Scientist: A greasy patch edged with charges poses a chemical problem: a binder must cover it closely without stranding polar groups away from water. This one is on a DUF2290 domain-containing protein from Bacteroidota, and the binder is a 63-residue miniprotein.

The target sequence is MTINETYQEITSITQKIIENGLSIDEKWPNRSGTKISWQDQRDLSIALRNIPYSEKYNVLKNDRNFNFKMVDGALIQMMYEYNATGRNLISHRLAFFPSPTLERYDNAPEAYEEQYFGDSEFHDMIEKNVVAFPIRFDYNVDENMFTEIEHPYSHVTFGEYEYCRVPVNSPITPSIFINFILRNFYNYAFRTKGVFCEISESKFPNTITENESKVLHFNIV

The starting binder is MSKEEKRYEEILKKVKEIFEKIKKKSKDADEDDYFELEYDLLILLSRLGRDDPYIKISYDDEE

A model of the two together, with the target as the first chain:
Amino acid sequence: MTINETYQEITSITQKIIENGLSIDEKWPNRSGTKISWQDQRDLSIALRNIPYSEKYNVLKNDRNFNFKMVDGALIQMMYEYNATGRNLISHRLAFFPSPTLERYDNAPEAYEEQYFGDSEFHDMIEKNVVAFPIRFDYNVDENMFTEIEHPYSHVTFGEYEYCRVPVNSPITPSIFINFILRNFYNYAFRTKGVFCEISESKFPNTITENESKVLHFNIV
Amino acid sequence: MSKEEKRYEEILKKVKEIFEKIKKKSKDADEDDYFELEYDLLILLSRLGRDDPYIKISYDDEE
Repeated sequence: MTINETYQEITSITQKIIENGLSIDEKWPNRSGTKISWQDQRDLSIALRNIPYSEKYNVLKNDRNFNFKMVDGALIQMMYEYNATGRNLISHRLAFFPSPTLERYDNAPEAYEEQYFGDSEFHDMIEKNVVAFPIRFDYNVDENMFTEIEHPYSHVTFGEYEYCRVPVNSPITPSIFINFILRNFYNYAFRTKGVFCEISESKFPNTITENESKVLHFNIV
Repeated sequence: MSKEEKRYEEILKKVKEIFEKIKKKSKDADEDDYFELEYDLLILLSRLGRDDPYIKISYDDEE
């Protein structure tokens, strides 16, 4: 998948999210040289790792460091960096940051109804198949960061636990990531309103090692 | 043991590994909170690959 294909795909996703009312704040993708991201990439570093999740979430929210703020307050980030020709992926970050104040629907469905009374579209959208977790898919070609199994080139983390990485067989396209998020955390909208981003025929090559494929891993089909 | 039971046990092993690392880092959650968190993660990982046509959880290339 080239930088132009990624840019077009994120643009199409953004349009689909807006058209279906799934976001309350959104940014169109920005292409700056070989990078695609949300337009606000200031020097505010991810060096906030050692702070509580609620504080990290508030910093990201207040600085608008996201592509989308979803109707339930979740923040979604999609960032891709390519080589000079735009043909080879260097890195990506695909992140889902649920609101720390959002009560679990299964635990308190009445609290959801009270908080969002009068918004039938929101009520329909927030029904979830699973409890929301912070989720991040990271890819980087840098061999200095790579350690087989412990720090794969492509991996997913759950929560904020950087020492617990699960291998992923390849980098992930924007549409596969977004459909994964919608399917799991906005399931009613996904299934009933046809909120489905089209999957590109273009793919990323496998980056998983043989040993990594023998342990529990995410496999992009 | 069936392939499905073996797959479930491997997912469970991974969830417990993740949860033990979470326990090391969190001093504020009580035992009941740990149960809910571990259970929720198990459910998430167990459902991946059943309902998603593009992302599967795999354990071994022999699938």

Colleague: The binder meets the site with two helices and a short strand. All structures here are models, and every effect on binding is calculated, not measured. Each trial alters the best binder so far, the parent.

Scientist: What does p.Leu37Tyr do in the second helix?

Colleague: Predicted binding is about the same, so the parent stays. Leucine and tyrosine both rest against target Phe133, and the larger ring finds no new partner.

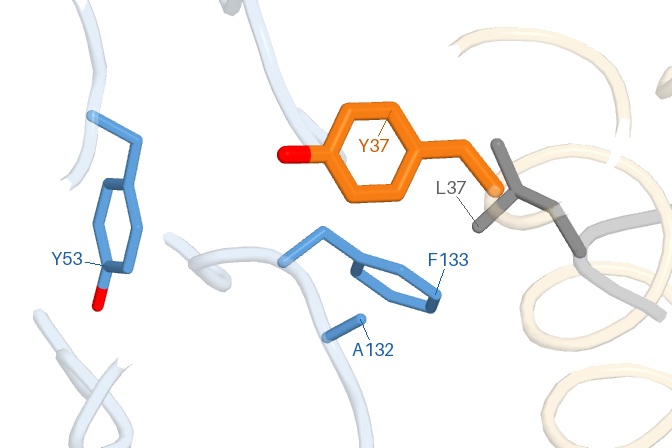
The p.Leu37Tyr replacement near target Ala132 and Phe133, with the old side chain gray, the new one orange and target residues blue. Throughout, dashed lines are the polar contacts of just the one model drawn; the text counts only contacts that most of the models share.

Scientist: And p.Ile22Leu+p.Tyr54Ser?

Colleague: That ranks far worse, with no reliable placement of the binder. In the parent, first-helix Ile22 touches target Tyr161, while loop residue Tyr54 covers target Ile176 and Ile199. Serine would surrender most of that cover, but either replacement could be responsible.

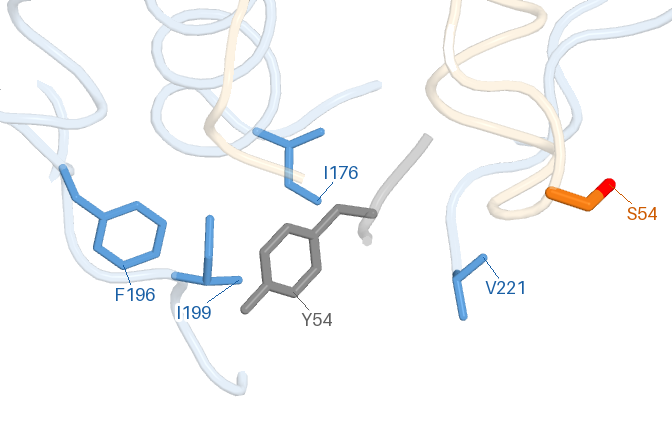
The p.Tyr54Ser replacement, overlaid on the parent's pose, near target Ile176, Phe196, Ile199 and Val221.

Scientist: How does p.Arg47Asp+p.Pro53Glu fare?

Colleague: It comes out far behind in the prediction, and its docking is uncertain. Arg47, in the second helix, donates a hydrogen bond to the backbone of target Asn129, which a short, acidic aspartate cannot reproduce. Pro53 only grazes the target, though replacing it could loosen its loop.

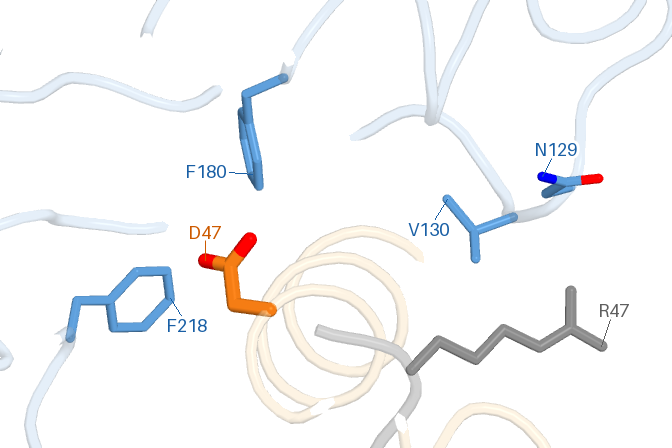
The p.Arg47Asp replacement, overlaid on the parent's pose, near target Asn129 and Val130.

Scientist: What about p.Asp40Ile, in the same helix?

Colleague: The ranking hardly moves, and the parent stays. Asp40 forms a salt bridge with target Arg104 and touches Val131 and Phe133; isoleucine instead lies against Phe133 and Phe158. Binder Glu36 gains a hydrogen bond to target Tyr161, while binder Leu37 leaves Phe133. The gains and losses seem to cancel.

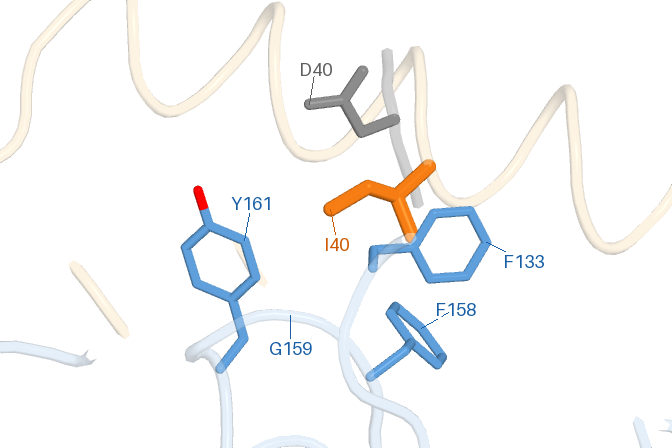
The p.Asp40Ile replacement, with the parent overlaid on the new pose, near target Phe133, Phe158 and Tyr161.

Scientist: What comes of p.Glu36Gln+p.Ile55Tyr?

Colleague: Predicted binding is much weaker, and the model settles on no clear arrangement. Glu36 is peripheral, but Ile55, on the strand, nestles among target Ile176, Phe180, Phe218 and Ile220. A bulky tyrosine may not fit there, although the pair doesn't isolate that effect.

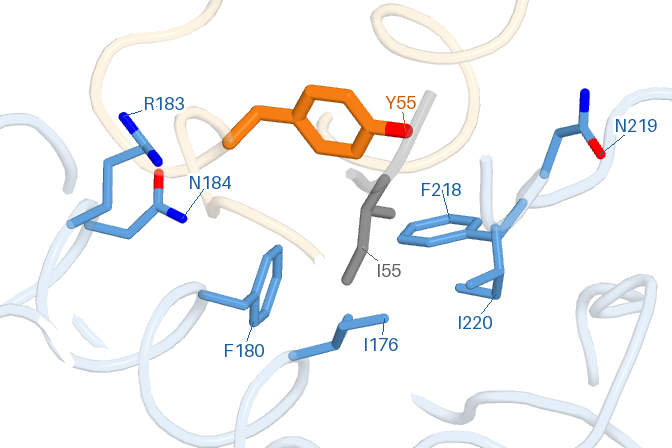
The p.Ile55Tyr replacement, overlaid on the parent's pose, among target Ile176, Phe180, Phe218 and Ile220.

Scientist: And p.Leu44Lys+p.Asp52Ala?

Colleague: It scores far below the parent, without a trustworthy complex. Helical Leu44 lies on target Val130 and Phe158, and loop residue Asp52 pairs with target Arg183. Putting a charge on a greasy surface and removing a salt bridge could both be costly.

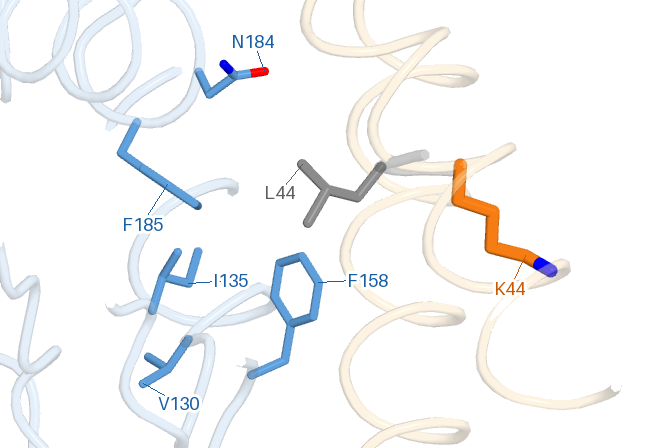
The p.Leu44Lys replacement near target Val130, Ile135 and Phe158.

Scientist: What does p.Pro53Lys do?

Colleague: It ranks level with the parent, which is kept. Proline skims target Arg183 and Val221, lysine only Val221, and binder Asp40 loses contact with target Phe133. This loop position appears to contribute little directly.

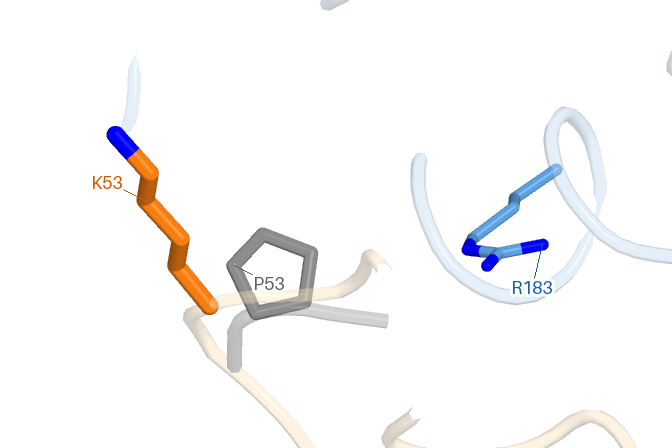
The p.Pro53Lys replacement near target Arg183.

Scientist: How about p.Leu37Pro+p.Arg47Leu?

Colleague: The pair is expected to reduce affinity, and the binding geometry is unresolved. Proline may distort the helix where Leu37 meets target Phe133, and leucine's side chain cannot hydrogen-bond to target Asn129. Their shares can't be separated.

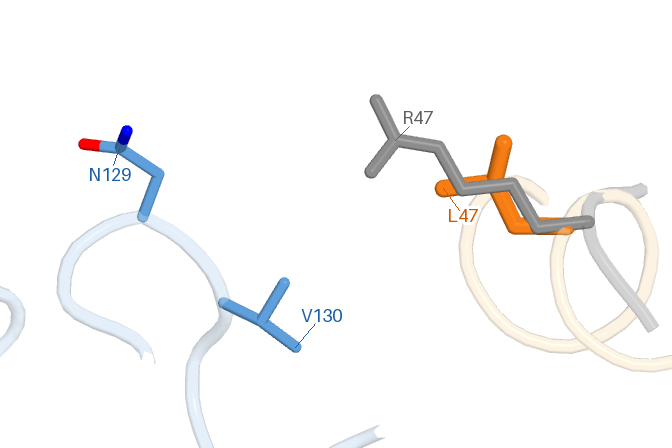
The p.Arg47Leu replacement near target Asn129 and Val130.

Scientist: What happens with p.Leu45Gln?

Colleague: It ranks far worse, with no dependable pose. Leu45 reaches from the second helix to target Phe218. A polar amide there would probably give up water without finding hydrogen-bond partners.

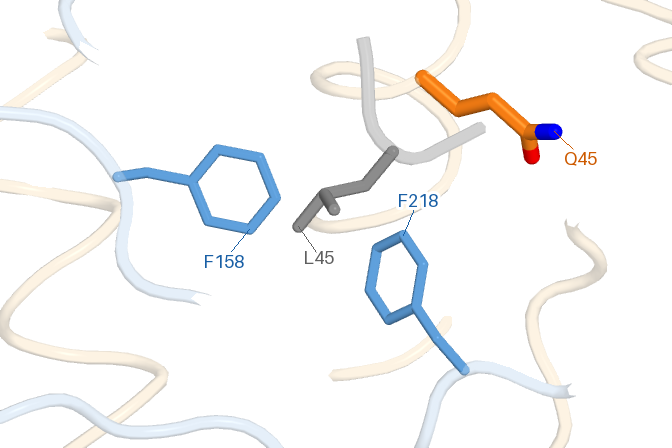
The p.Leu45Gln replacement near target Phe158 and Phe218.

Scientist: And p.Leu45Ile?

Colleague: Predicted binding is weaker, though the drop is smaller than with glutamine, and the pose is again uncertain. Isoleucine is just as greasy as leucine but branches nearer the backbone. I infer that the fit against target Phe218 depends on shape as well as hydrophobicity.

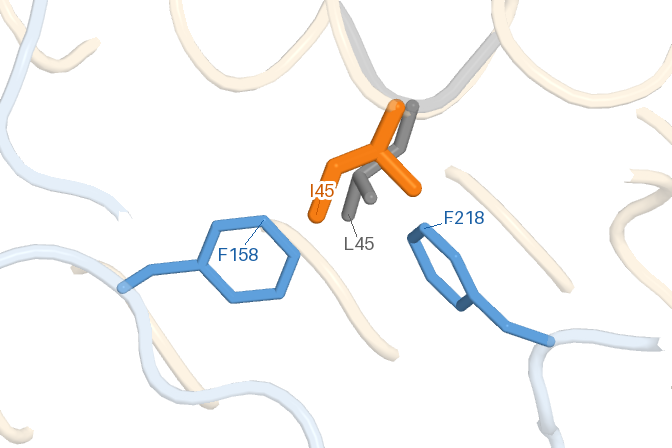
The p.Leu45Ile replacement near target Phe158 and Phe218.

Scientist: Where does p.Lys14Val+p.Asp51Tyr land?

Colleague: Behind the parent in the prediction, with its placement in doubt. Lys14, in the first helix, leans on target Leu216, which valine may be too short to reach. Asp51 bonds to target Arg183 through its own backbone, so tyrosine need not break that link, but it removes a negative charge nearby. Either could matter.

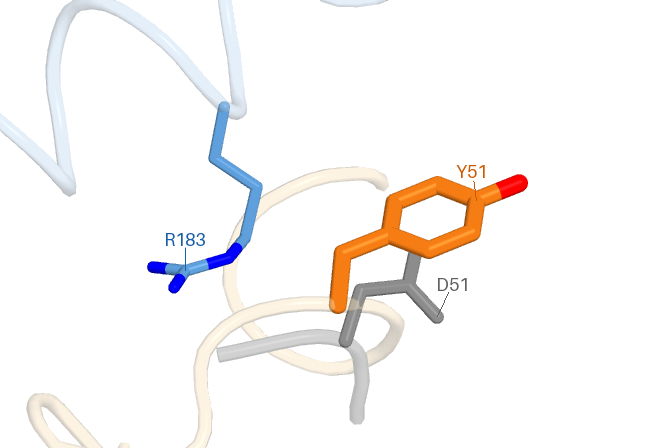
The p.Asp51Tyr replacement near target Arg183.

Scientist: What about p.Asp60Met, just beyond the strand?

Colleague: No real change in affinity is expected, so it isn't carried forward. Aspartate brushes target Ser213, whereas methionine lies against Lys214. An extra contact at this edge apparently adds little.

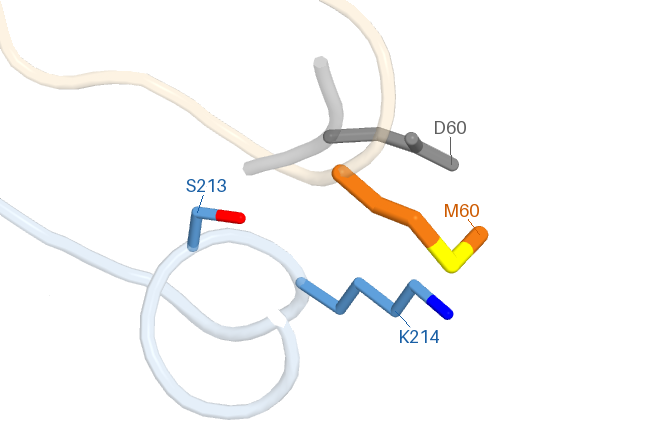
The p.Asp60Met replacement near target Ser213 and Lys214.

Scientist: And p.Leu41Val+p.Ile57Leu?

Colleague: Predicted binding is much stronger, and this becomes the parent. Helical Val41 keeps leucine's partners, target Phe133 and Phe158, and Leu57 on the strand keeps isoleucine's, target Leu216 and Phe218. Those unchanged contacts don't explain the gain. The new shapes may fit more comfortably, but neither replacement can be credited alone.

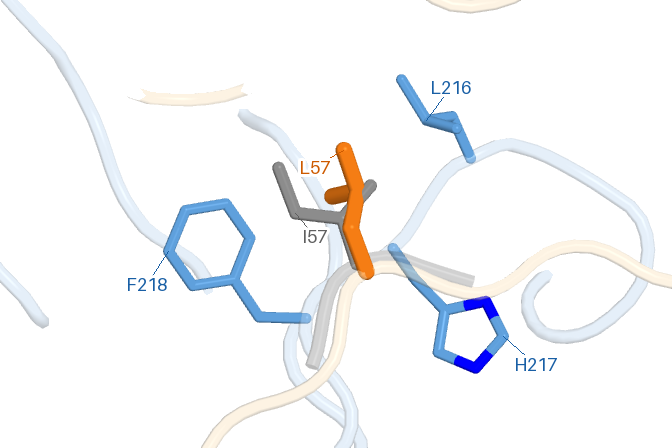
The p.Ile57Leu replacement near target Leu216, His217 and Phe218.

Scientist: What does p.Tyr54Glu do?

Colleague: It scores far below the new parent, and no convincing complex emerges. Tyr54 sets its ring on target Ile199 and its backbone against Val221. Glutamate could in principle keep the backbone hydrogen bond, so exchanging a ring for a charge is the likelier problem. That fits the earlier pair containing serine, too.

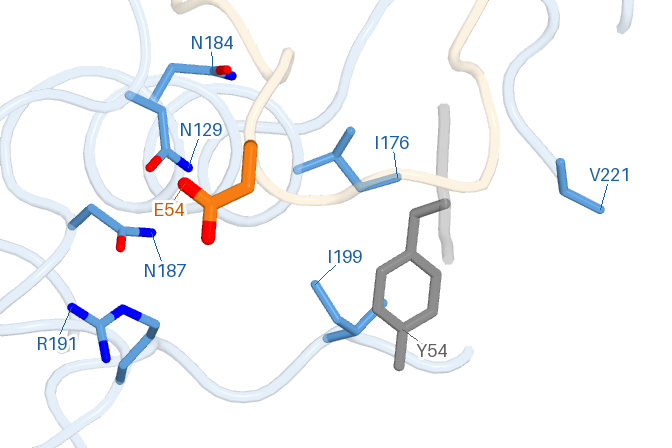
The p.Tyr54Glu replacement, overlaid on the parent's pose, near target Ile176, Ile199 and Val221.

Scientist: How does p.Val41Ile+p.Arg47Glu compare?

Colleague: It is expected to reduce affinity sharply. Ile41 holds target Phe133 but loses Phe158, and Glu47 gives up the hydrogen bond to target Asn129, merely brushing Asn184. Binder Tyr34 and Leu37 also leave target Tyr161 and Gly159, respectively. New first-helix contacts, including one with target Leu216, evidently don't compensate.

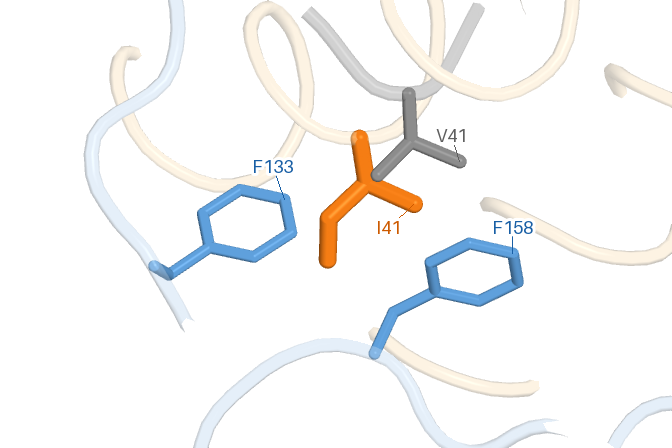
The p.Val41Ile replacement near target Phe133 and Phe158.

Scientist: And p.Arg47His by itself?

Colleague: It ranks far worse. Histidine scarcely reaches target Asn129, the hydrogen bond disappears, and the binder shifts. Its Ile22 and Tyr34 come off target Tyr161, and its Leu37 off Gly159. Arginine's long hydrogen-bond donor seems to anchor the pose, consistent with the setbacks in every pair that replaced it.

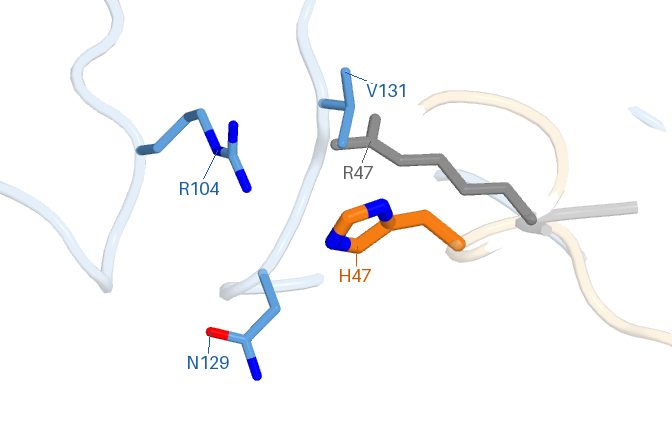
The p.Arg47His replacement, with the parent overlaid on the new pose, near target Arg104, Asn129 and Val131.

Scientist: What comes of p.Lys21Arg+p.Ser26Tyr?

Colleague: The pair comes out ahead in the prediction and becomes the parent. In the first helix, Arg21 preserves lysine's salt bridge to target Glu150 and trades contact with Cys164 for a hydrogen bond to the Arg165 backbone. In the following loop, Ser26 hardly meets target Tyr161, whereas Tyr26 lies against Tyr161, Tyr163 and Cys164 and hydrogen-bonds to the backbone of Glu162 and Tyr163. Binder Lys25 also gains contact with target Cys164 as binder Ile18 loses it. Both replacements plausibly help grip this target loop, whose backbone offers polar partners beside its rings.

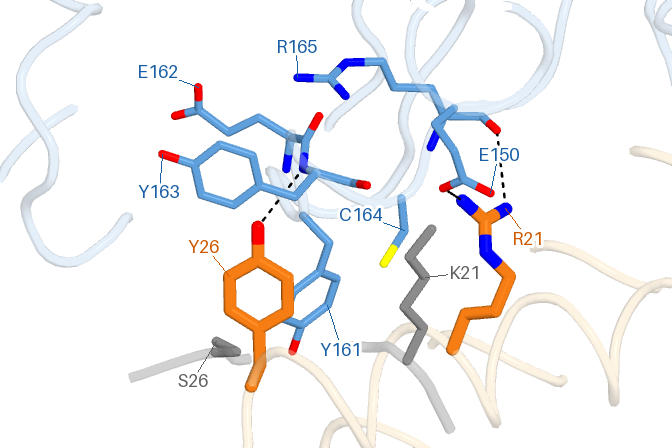
The p.Lys21Arg+p.Ser26Tyr replacements near target Glu150 and the stretch from Tyr161 to Arg165.

Scientist: And p.Tyr34Val, in the second helix?

Colleague: It is expected to enhance affinity, and it is kept. Valine touches target Tyr161 as tyrosine did, and binder Ala29 now reaches that ring too. The smaller side chain may let the binder close around it.

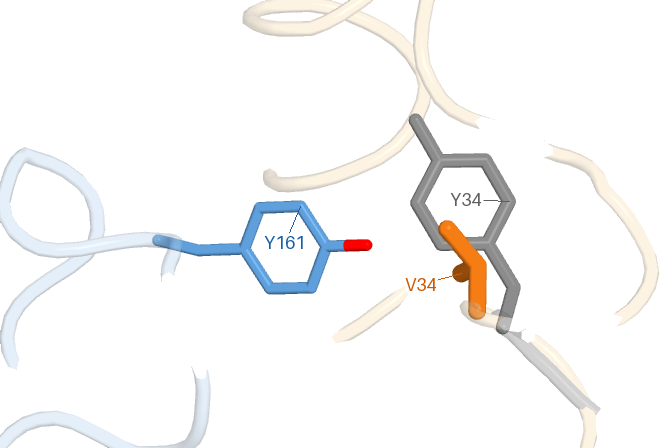
The p.Tyr34Val replacement near target Tyr161.

Scientist: Which design is best overall?

Colleague: The one carrying p.Lys21Arg+p.Ser26Tyr+p.Tyr34Val+p.Leu41Val+p.Ile57Leu. It ranks far better than the start, and its interface is modelled with confidence, though real binding remains untested.

Its sequence is MSKEEKRYEEILKKVKEIFERIKKKYKDADEDDVFELEYDVLILLSRLGRDDPYIKLSYDDEE

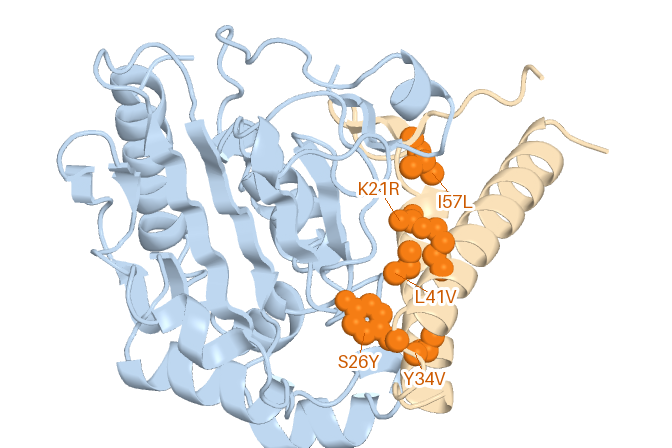
The final complex, with the target pale blue, the binder pale orange and side chains that differ from the start as orange spheres.

Scientist: So what does this target want from a binder?

Colleague: The predictions favor closely fitted aliphatic side chains over the target's Phe133, Phe158, Phe180, Leu216 and Phe218. On the binder, that means Leu45, the Val41 and Leu57 combination, and probably Leu44 and Ile55. The binder's strand pairs with the target's backbone at His217 and Asn219, and just before that strand, Tyr54 supplies a ring for target Ile199.

Around the rim, they favor binder Arg47 reaching the backbone of target Asn129, and binder Arg21 with Tyr26 holding the target loop from Tyr161 to Arg165, with a compact binder Val34 alongside. Binder Asp52's salt bridge to target Arg183 looks worth keeping, though it is never tested alone. Binder positions 37, 40, 53 and 60 each tolerate a replacement without benefit.

The predictions argue against polar or charged side chains in the greasy center, a charge in place of binder Tyr54, and shortening binder Arg47. Nor are leucine and isoleucine interchangeable here: at binder position 45, even that swap weakens predicted binding.